Target, a transposase from Bacillaceae: MSKITFSTKDINILQKNPNIQRVSERSITYTDDFKNRFIDEYQTGKFPRQIFEENGFNVEIIGIKRIEQSAYRWKKAVAVFRTSDRAIFIQQTRFFY

Starting design, a 64-residue minibinder: MREIFEEFRRRFRLMLAMYRREFEEVLRNGGDPEALINMLKIYRHEMKFFMRQFLDELEEELSQ

Here is the predicted structure of the unmutated complex.
């Protein structure tokens, strides 16, 4: 398990990104708008780091593991509400909790 | 099932094309071996994640 904490310098950089709702030494909270945009862009064929970098994030600051954990969590949360209509929940979910 | 393989093949080709562009950019900017090695570490993580998503999707299709 990697230890992931952000320096004060990195927190300052991250806080300037409009896709960040809140950031601390140990956690990032993204806006719901960014999470939804991520899912939409992922469906077009872009991979997680590409989407994050296109939205102003630096992989050296966030780290690839955190990006992939977020992608997995958000993708899996959408899939949990899936029924036989596999497209129904991607655009309308509130489970980014 | 065939559509899942084709879609992931398409995504894989796009990913490799971006890797090539990124690697060539570092080479053009001096080719720092440490930067290149760091990029390969990132690519390794991404390849593992990509393959897991692919295999999970296949498993889900088989499970209905």
């Amino acid at each position: 398990m990697s230890k992931i904490t952000f320096s004060t310098k990195d927190i300052n950089i991250l806080q300037k990104n409009p896709n960040i709702q809140r950031v601390s030494e140990r956690s990032i909270t993204y806006t719901d708008d960014f999470k939804n945009r991520f899912i939409d862009e992922y469906q077009t064929g872009k991979f997680p780091r590409q989407i994050f970098e296109e939205n102003g994030f630096n992989v050296e600051i966030i780290g690839i593991k955190r990006i992939e954990q977020s992608a997995y969590r958000w993708k899996k949360a959408v899939a949990v509400f899936r029924t036989s209509d596999r497209a129904i929940f991607i655009q309308q979910t509130r489970f980014f909790y | 099932m065939r559509e899942i393989f084709e879609e992931f093949r398409r995504r894989f080709r796009l990913m490799l094309a971006m890797y090539r562009r990124e690697f060539e950019e570092v080479l053009r900017n001096g080719g720092d071996p440490e930067a290149l090695i760091n990029m390969l570490k990132i690519y390794r993580h991404e390849m593992k994640f990509f393959m897991r998503q692919f295999l999970d999707e296949l498993e889900e299709e088989l499970s209905q």

The site includes the target's loop from Gly45 to Phe47 and helical residues such as Tyr42, Arg49, Gln50, Ile64, Glu68 and Tyr72. The binder meets it with two helices. Every structure and every effect on binding here comes from computation, not experiment. Each candidate is made from the working design, the best so far, and compared with it.

Problem: Arg11, on the binder's first helix, hydrogen-bonds to the backbone of target Tyr42 and rests against Gly45. Is Arg11Thr good or bad for predicted binding?

Solution: Very bad. No reliable bound arrangement emerges, probably because threonine is too short to reach that backbone. Arg11 stays.

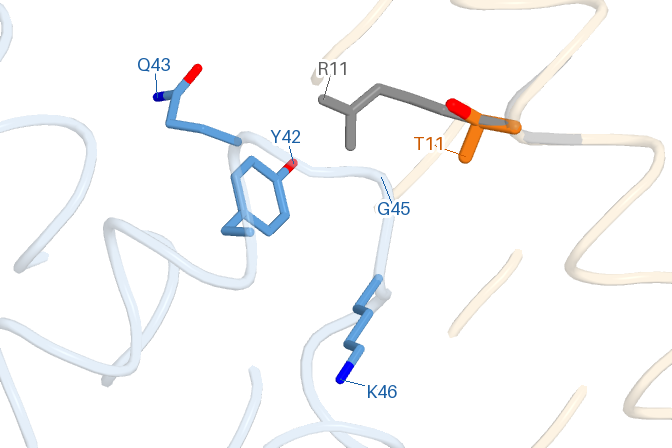
Arg11Thr overlaid on the earlier pose near target Tyr42 and Gly45, with the old side chain gray, the new one orange and target residues blue. Each close-up shows one of several predicted models, with close polar atoms joined by dashes; the text follows the consensus of the predictions, so the two can differ.

Problem: Phe49, on the binder's second helix, packs against target Glu68, Ala71 and Tyr72. What verdict would you give Phe49Tyr?

Solution: Unfavourable; predicted binding goes down. Tyrosine touches target Glu68 and Gln69 but leaves Ala71 and Tyr72. A hydroxyl at the ring's tip may fit poorly here, so Phe49 stays.

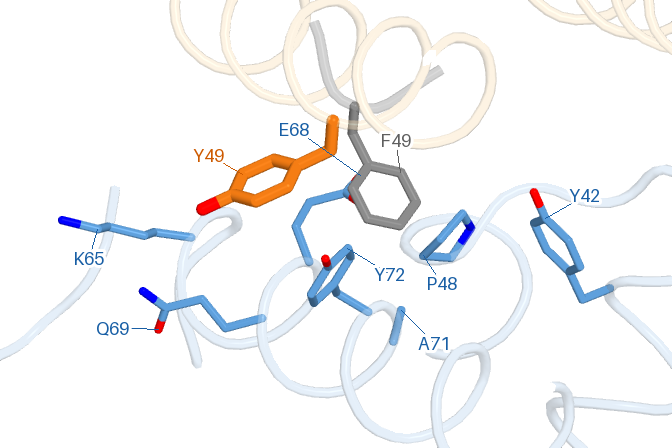
Phe49Tyr with target Glu68, Gln69, Ala71 and Tyr72.

Problem: Binder Met18, on the first helix, lies against target Phe47 and Gln50, while binder Gln53, on the second, grazes target Tyr42, Tyr72 and Lys75. Are Met18Thr and Gln53Tyr together expected to increase affinity?

Solution: No; little change is expected, and neither is kept. Thr18 touches only Phe47, and Tyr53 remains peripheral. Small gains nearby, such as binder Tyr19 meeting target Phe47, may offset the lost contact.

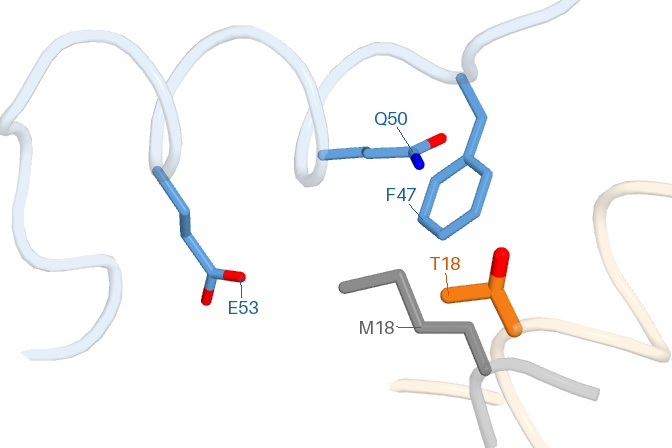
Met18Thr with target Phe47, Gln50 and Glu53.

Problem: Met18Asn alters the same binder methionine beside target Phe47 and Gln50. Does this candidate outperform the working design?

Solution: No, it is predicted to underperform and is dropped. Like threonine, asparagine keeps Phe47 and loses Gln50, but its polar amide may be a poorer partner for the aromatic ring.

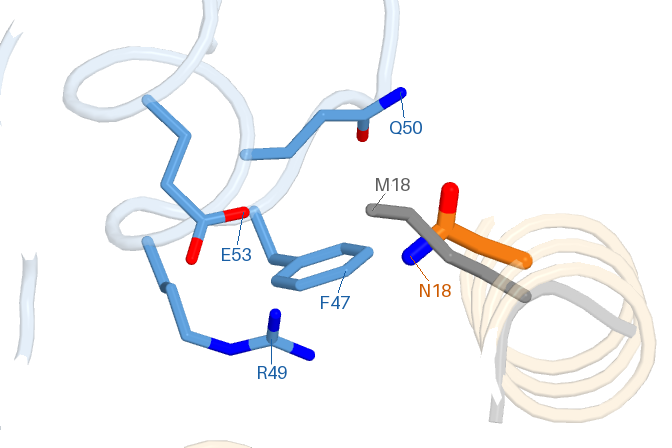
Met18Asn with target Phe47 and Gln50.

Problem: Phe49His changes the binder's ring against target Glu68, Ala71 and Tyr72. Good or bad for modelled binding?

Solution: Very bad. The binder adopts a different pose, with His49 just brushing target Arg82 and Thr83. The smaller, more polar ring probably cannot hold the original patch. Phe49 stays.

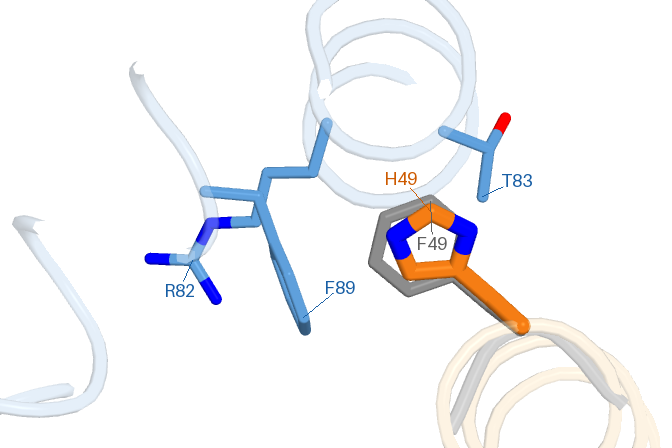
Phe49His, with the earlier binder overlaid on the candidate's pose, near target Arg82, Thr83 and Phe89.

Problem: Binder Glu46, on the second helix, forms a salt bridge with target Arg49, packs against it and Ile64, and has a backbone hydrogen bond with Glu68. What is your verdict on Glu46Met?

Solution: Strongly unfavourable; predicted binding falls sharply, with no dependable pose. Methionine offers packing but no charge to pair with the arginine, which likely explains the loss. Glu46 stays.

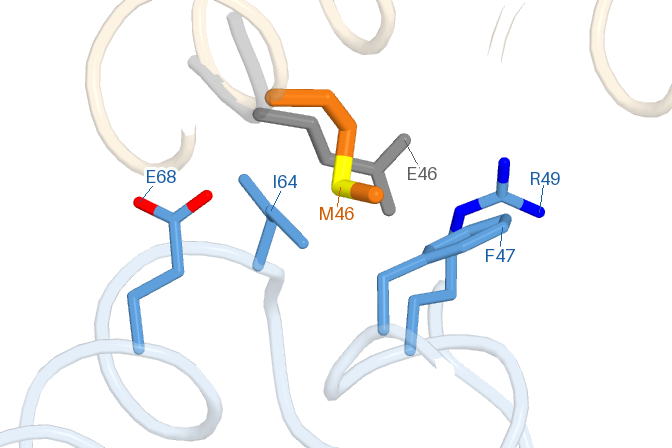
Glu46Met overlaid on the earlier pose, with target Arg49, Ile64 and Glu68.

Problem: Binder Met18 still rests on target Phe47 and Gln50. Is Met18Trp expected to increase affinity?

Solution: Yes, an increase is expected, and Trp18 enters the working design. It keeps both partners, and its broad ring probably covers them better. Along the same helix, binder Arg10 gains a hydrogen bond to the backbone of target Thr44, and binder Leu14 meets target Gly45.

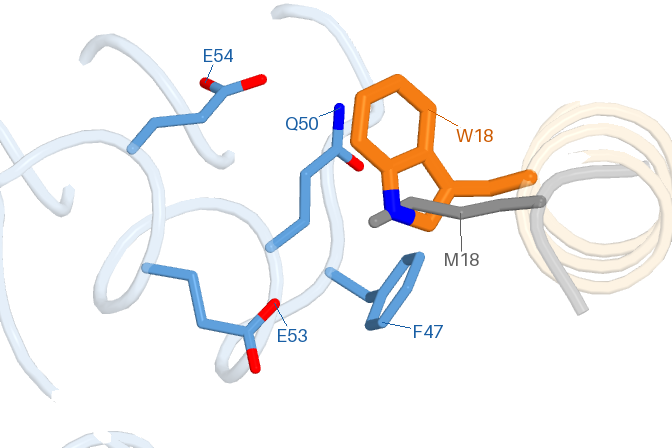
Met18Trp with target Phe47, Gln50, Glu53 and Glu54.

Problem: Binder Glu22, on the first helix, forms a salt bridge with target Arg49 and lies near the like-charged target Glu53. Binder Phe49 now touches target Glu68 and Tyr72. Does a candidate with Glu22Val and Phe49Ala outperform the working design?

Solution: No, it is predicted to do far worse, without a trustworthy pose. A charge and an aromatic ring disappear together, and either loss could be responsible. Neither replacement is kept.

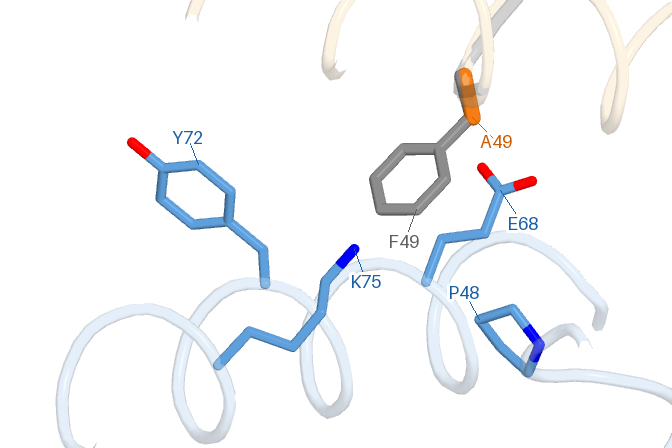
Phe49Ala overlaid on the earlier pose, with target Glu68 and Tyr72.

Problem: Binder Leu14 covers target Gly45, and binder Glu46 pairs with target Arg49 while touching Phe47 and Ile64. Are Leu14Gln and Glu46His together good or bad for predicted binding?

Solution: Very bad; no convincing complex forms, and both are dropped. Losing the acid is a plausible cause, as with Glu46Met, but the polar glutamine may also contribute.

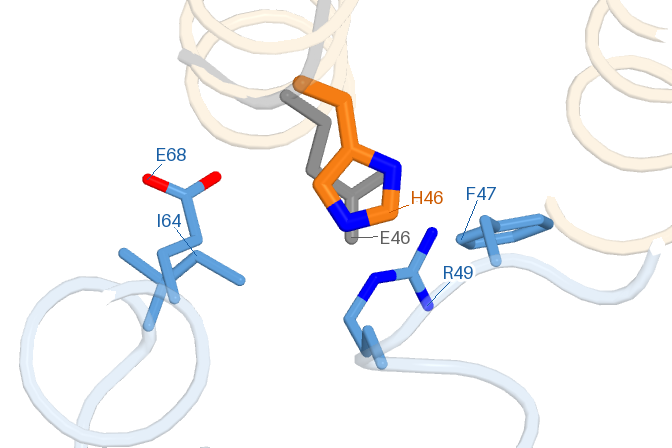
Glu46His overlaid on the earlier pose, with target Phe47, Arg49 and Ile64.

Problem: Met15, on the binder's first helix, leans on target Phe47. What verdict would you give Met15Leu?

Solution: Neutral; predicted binding is about flat, and Met15 stays. Leucine also meets Phe47, while neighbouring contacts are both gained and lost. Either hydrophobic side chain seems to serve.

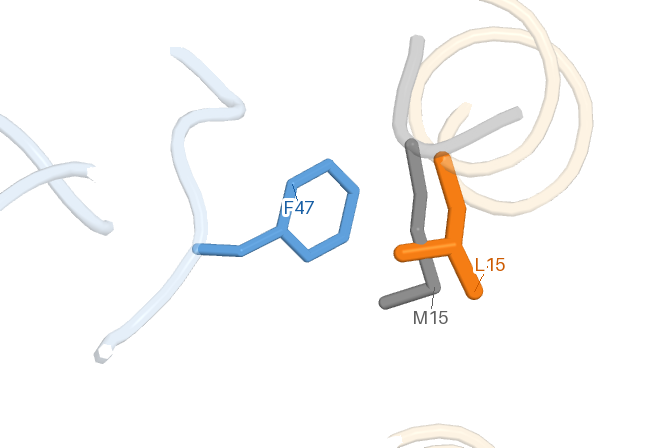
Met15Leu with target Phe47.

Problem: Glu22Pro replaces the binder's acid near target Arg49 and Glu53. Is it expected to increase affinity?

Solution: No; a large decrease is expected, and the binder finds no reliable placement. Proline removes the salt bridge and may also distort the helix. Glu22 stays.

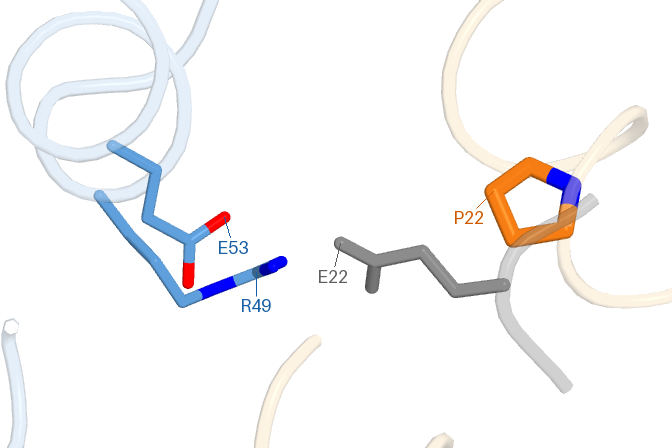
Glu22Pro with target Arg49 and Glu53.

Problem: Glu22Tyr puts an aromatic ring in place of that same binder partner of target Arg49. Does it outperform the working design?

Solution: No, it is predicted to underperform badly, again without a credible pose, and is dropped. Tyrosine is much easier for a helix to accept than proline, so the missing charge is the likelier shared cause.

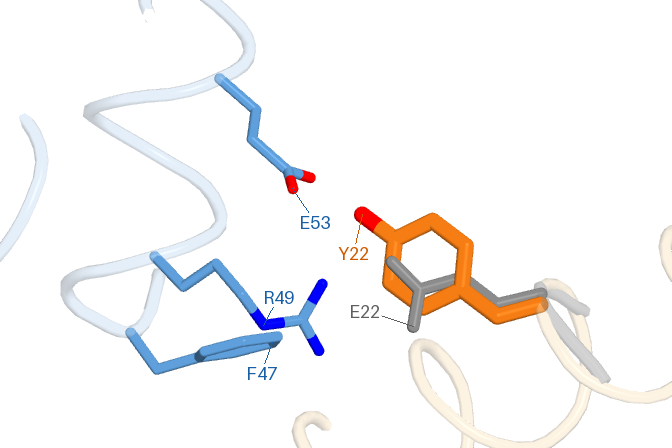
Glu22Tyr overlaid on the earlier pose, with target Phe47, Arg49 and Glu53.

Problem: Binder Glu46 sits among target Phe47, Arg49 and Ile64, salt-bridged to the arginine. Is Glu46Leu good or bad for computed binding?

Solution: Very bad, with no well-defined complex. Despite the hydrophobic neighbours, a greasy side chain apparently cannot substitute for the charge pair. Glu46 stays.

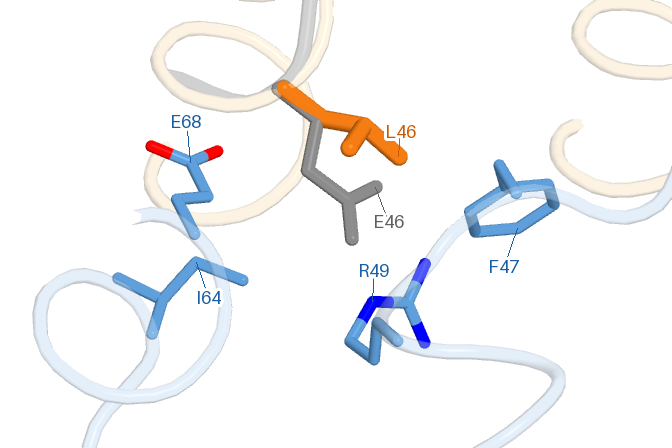
Glu46Leu overlaid on the earlier pose, with target Phe47, Arg49 and Ile64.

Problem: Binder Gln53 only skims target Tyr72 and Lys75. What is your verdict on Gln53Asn?

Solution: Neutral; predicted binding hardly moves. The shorter amide skims the same residues, suggesting that this edge position contributes little. Gln53 stays.

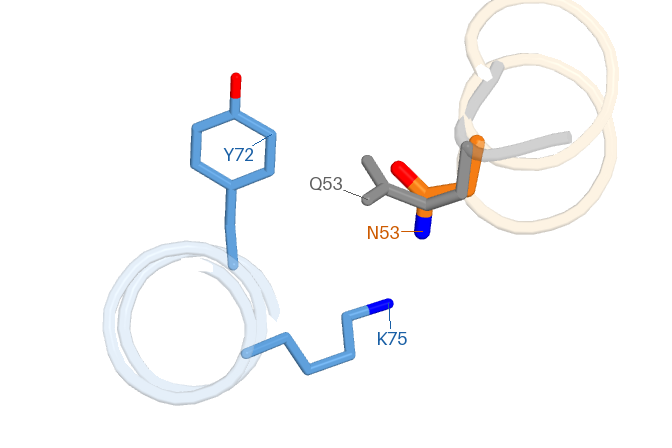
Gln53Asn with target Tyr72 and Lys75.

Problem: Glu22Asp shortens the binder's acid that pairs with target Arg49 near Glu53. Is it expected to increase affinity?

Solution: No; a decrease is expected, though milder than with proline or tyrosine. Aspartate scarcely reaches Arg49, the salt bridge is gone, and binder Tyr19 leaves target Phe47. Length seems to matter alongside charge, and Glu22 stays.

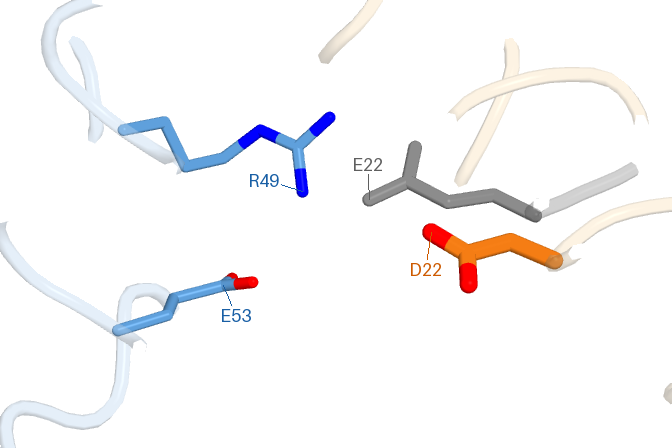
Glu22Asp with target Arg49 and Glu53.

Problem: On the binder's second helix, Leu36 has no lasting target contact, while Phe49 touches target Glu68 and Tyr72. Does a candidate with Leu36Ile and Phe49Trp outperform the working design?

Solution: Yes, it is predicted to, and both replacements are carried forward. Trp49 spreads across target Tyr42, Pro48, Glu68, Ala71 and Lys75, while Ile36 remains off the interface. The larger ring is the likely source of the gain, although neither replacement is tested alone.

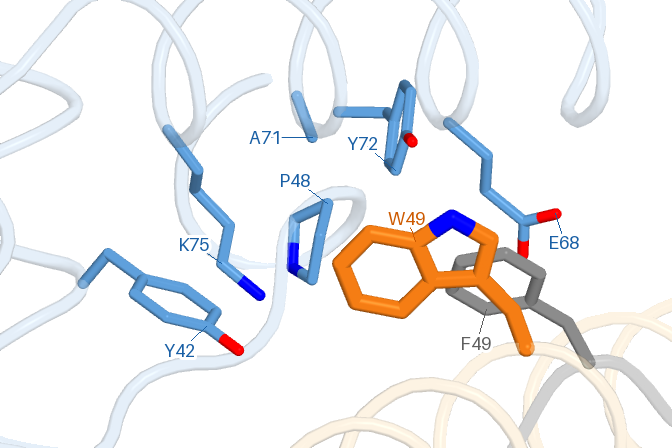
Phe49Trp with target Tyr42, Pro48, Glu68, Ala71, Tyr72 and Lys75.

Problem: On the same binder helix, Lys41 makes no persistent target contact, and His45 touches target Ile64 and hydrogen-bonds to Glu68. Are Lys41Ser and His45Ala together good or bad for predicted binding?

Solution: Very bad; no dependable pose remains, and both are dropped. Alanine's side chain cannot hydrogen-bond, which may matter, but an indirect effect of Lys41Ser cannot be excluded.

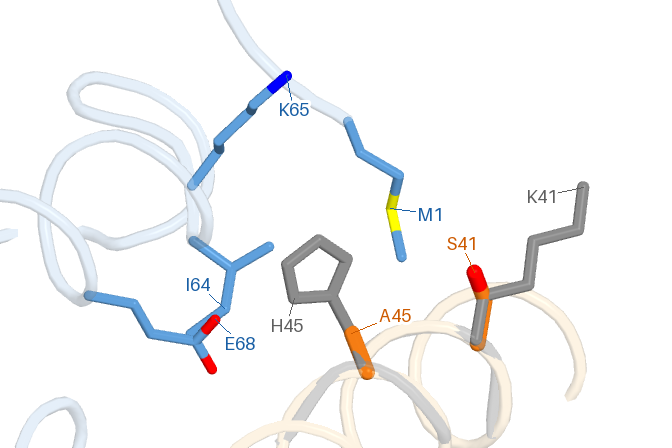
His45Ala and Lys41Ser overlaid on the earlier pose, with target Ile64, Lys65 and Glu68.

Problem: His45Ser replaces only that binder histidine beside target Ile64 and Glu68. What verdict would you give it?

Solution: Favourable; predicted binding goes up, and Ser45 joins the working design. It keeps Ile64 and hydrogen-bonds to both Lys65 and Glu68, while binder Ile42 gains packing against target Val59 and Ile64. A small side chain with a hydroxyl may let the helix settle closer without giving up polar contacts.

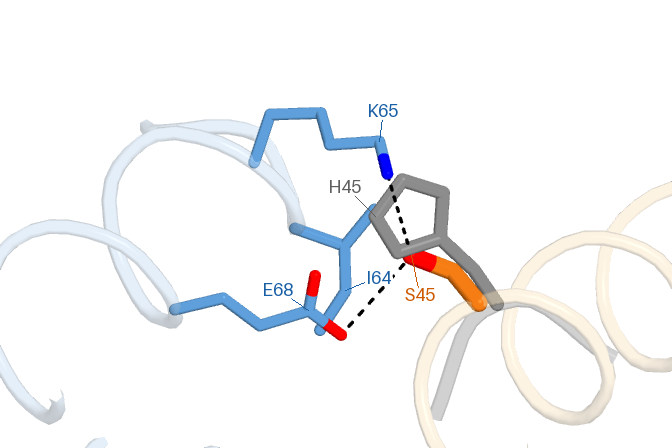
His45Ser with target Ile64, Lys65 and Glu68.

Problem: On the binder's second helix, Met39 has no regular target contact. Trp49 spans target Tyr42, Pro48, Glu68, Ala71 and Lys75 and hydrogen-bonds to the Glu68 backbone. Are Met39Arg and Trp49Phe together expected to increase affinity?

Solution: No; a decrease is expected, and neither is kept. Binder Arg39 brings positive charge near target Arg49. Phenylalanine covers only target Glu68, Ala71 and Tyr72 and loses the hydrogen bond. Repulsion and reduced coverage could each contribute.

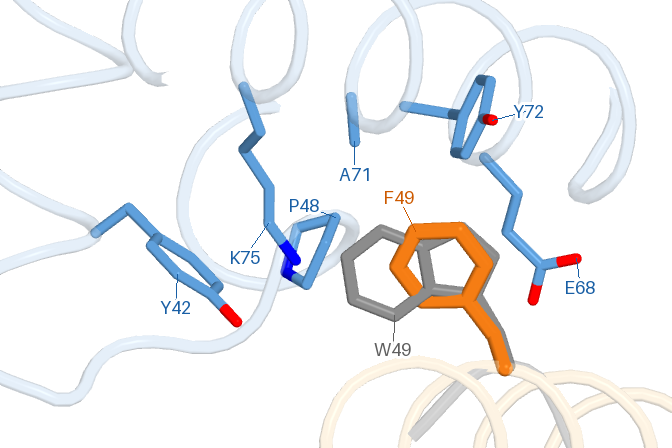
Trp49Phe with target Tyr42, Pro48, Glu68, Ala71, Tyr72 and Lys75.

The best design carries Met18Trp, Leu36Ile, His45Ser and Phe49Trp. It has a confidently modelled interface and is predicted to bind far better than the starting design.

Final sequence: MREIFEEFRRRFRLMLAWYRREFEEVLRNGGDPEAIINMLKIYRSEMKWFMRQFLDELEEELSQ

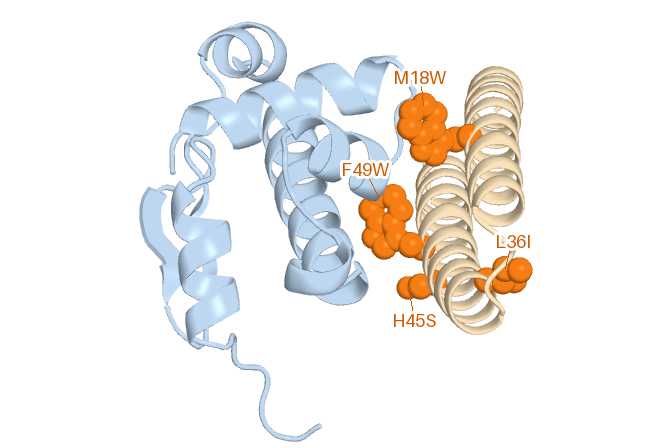
The final complex, with the target pale blue, the binder pale orange and side chains that differ from the start shown as orange spheres.

For this target, the predictions favour glutamates at binder positions 22 and 46, both paired with target Arg49, and arginine at binder position 11 to reach the backbone of target Tyr42. They favour tryptophan at binder position 18, against target Phe47 and Gln50, and probably also at 49, across the patch from target Tyr42 and Pro48 to Lys75. Binder position 45 does best with a small hydrogen-bonding serine beside target Lys65 and Glu68. Binder position 15 accepts methionine or leucine, and 53 appears tolerant.

The predictions argue against removing either of those acids, shortening binder Glu22 or Arg11, or placing asparagine at binder position 18 or tyrosine or histidine at 49. More tentatively, they discourage added positive charge near target Arg49.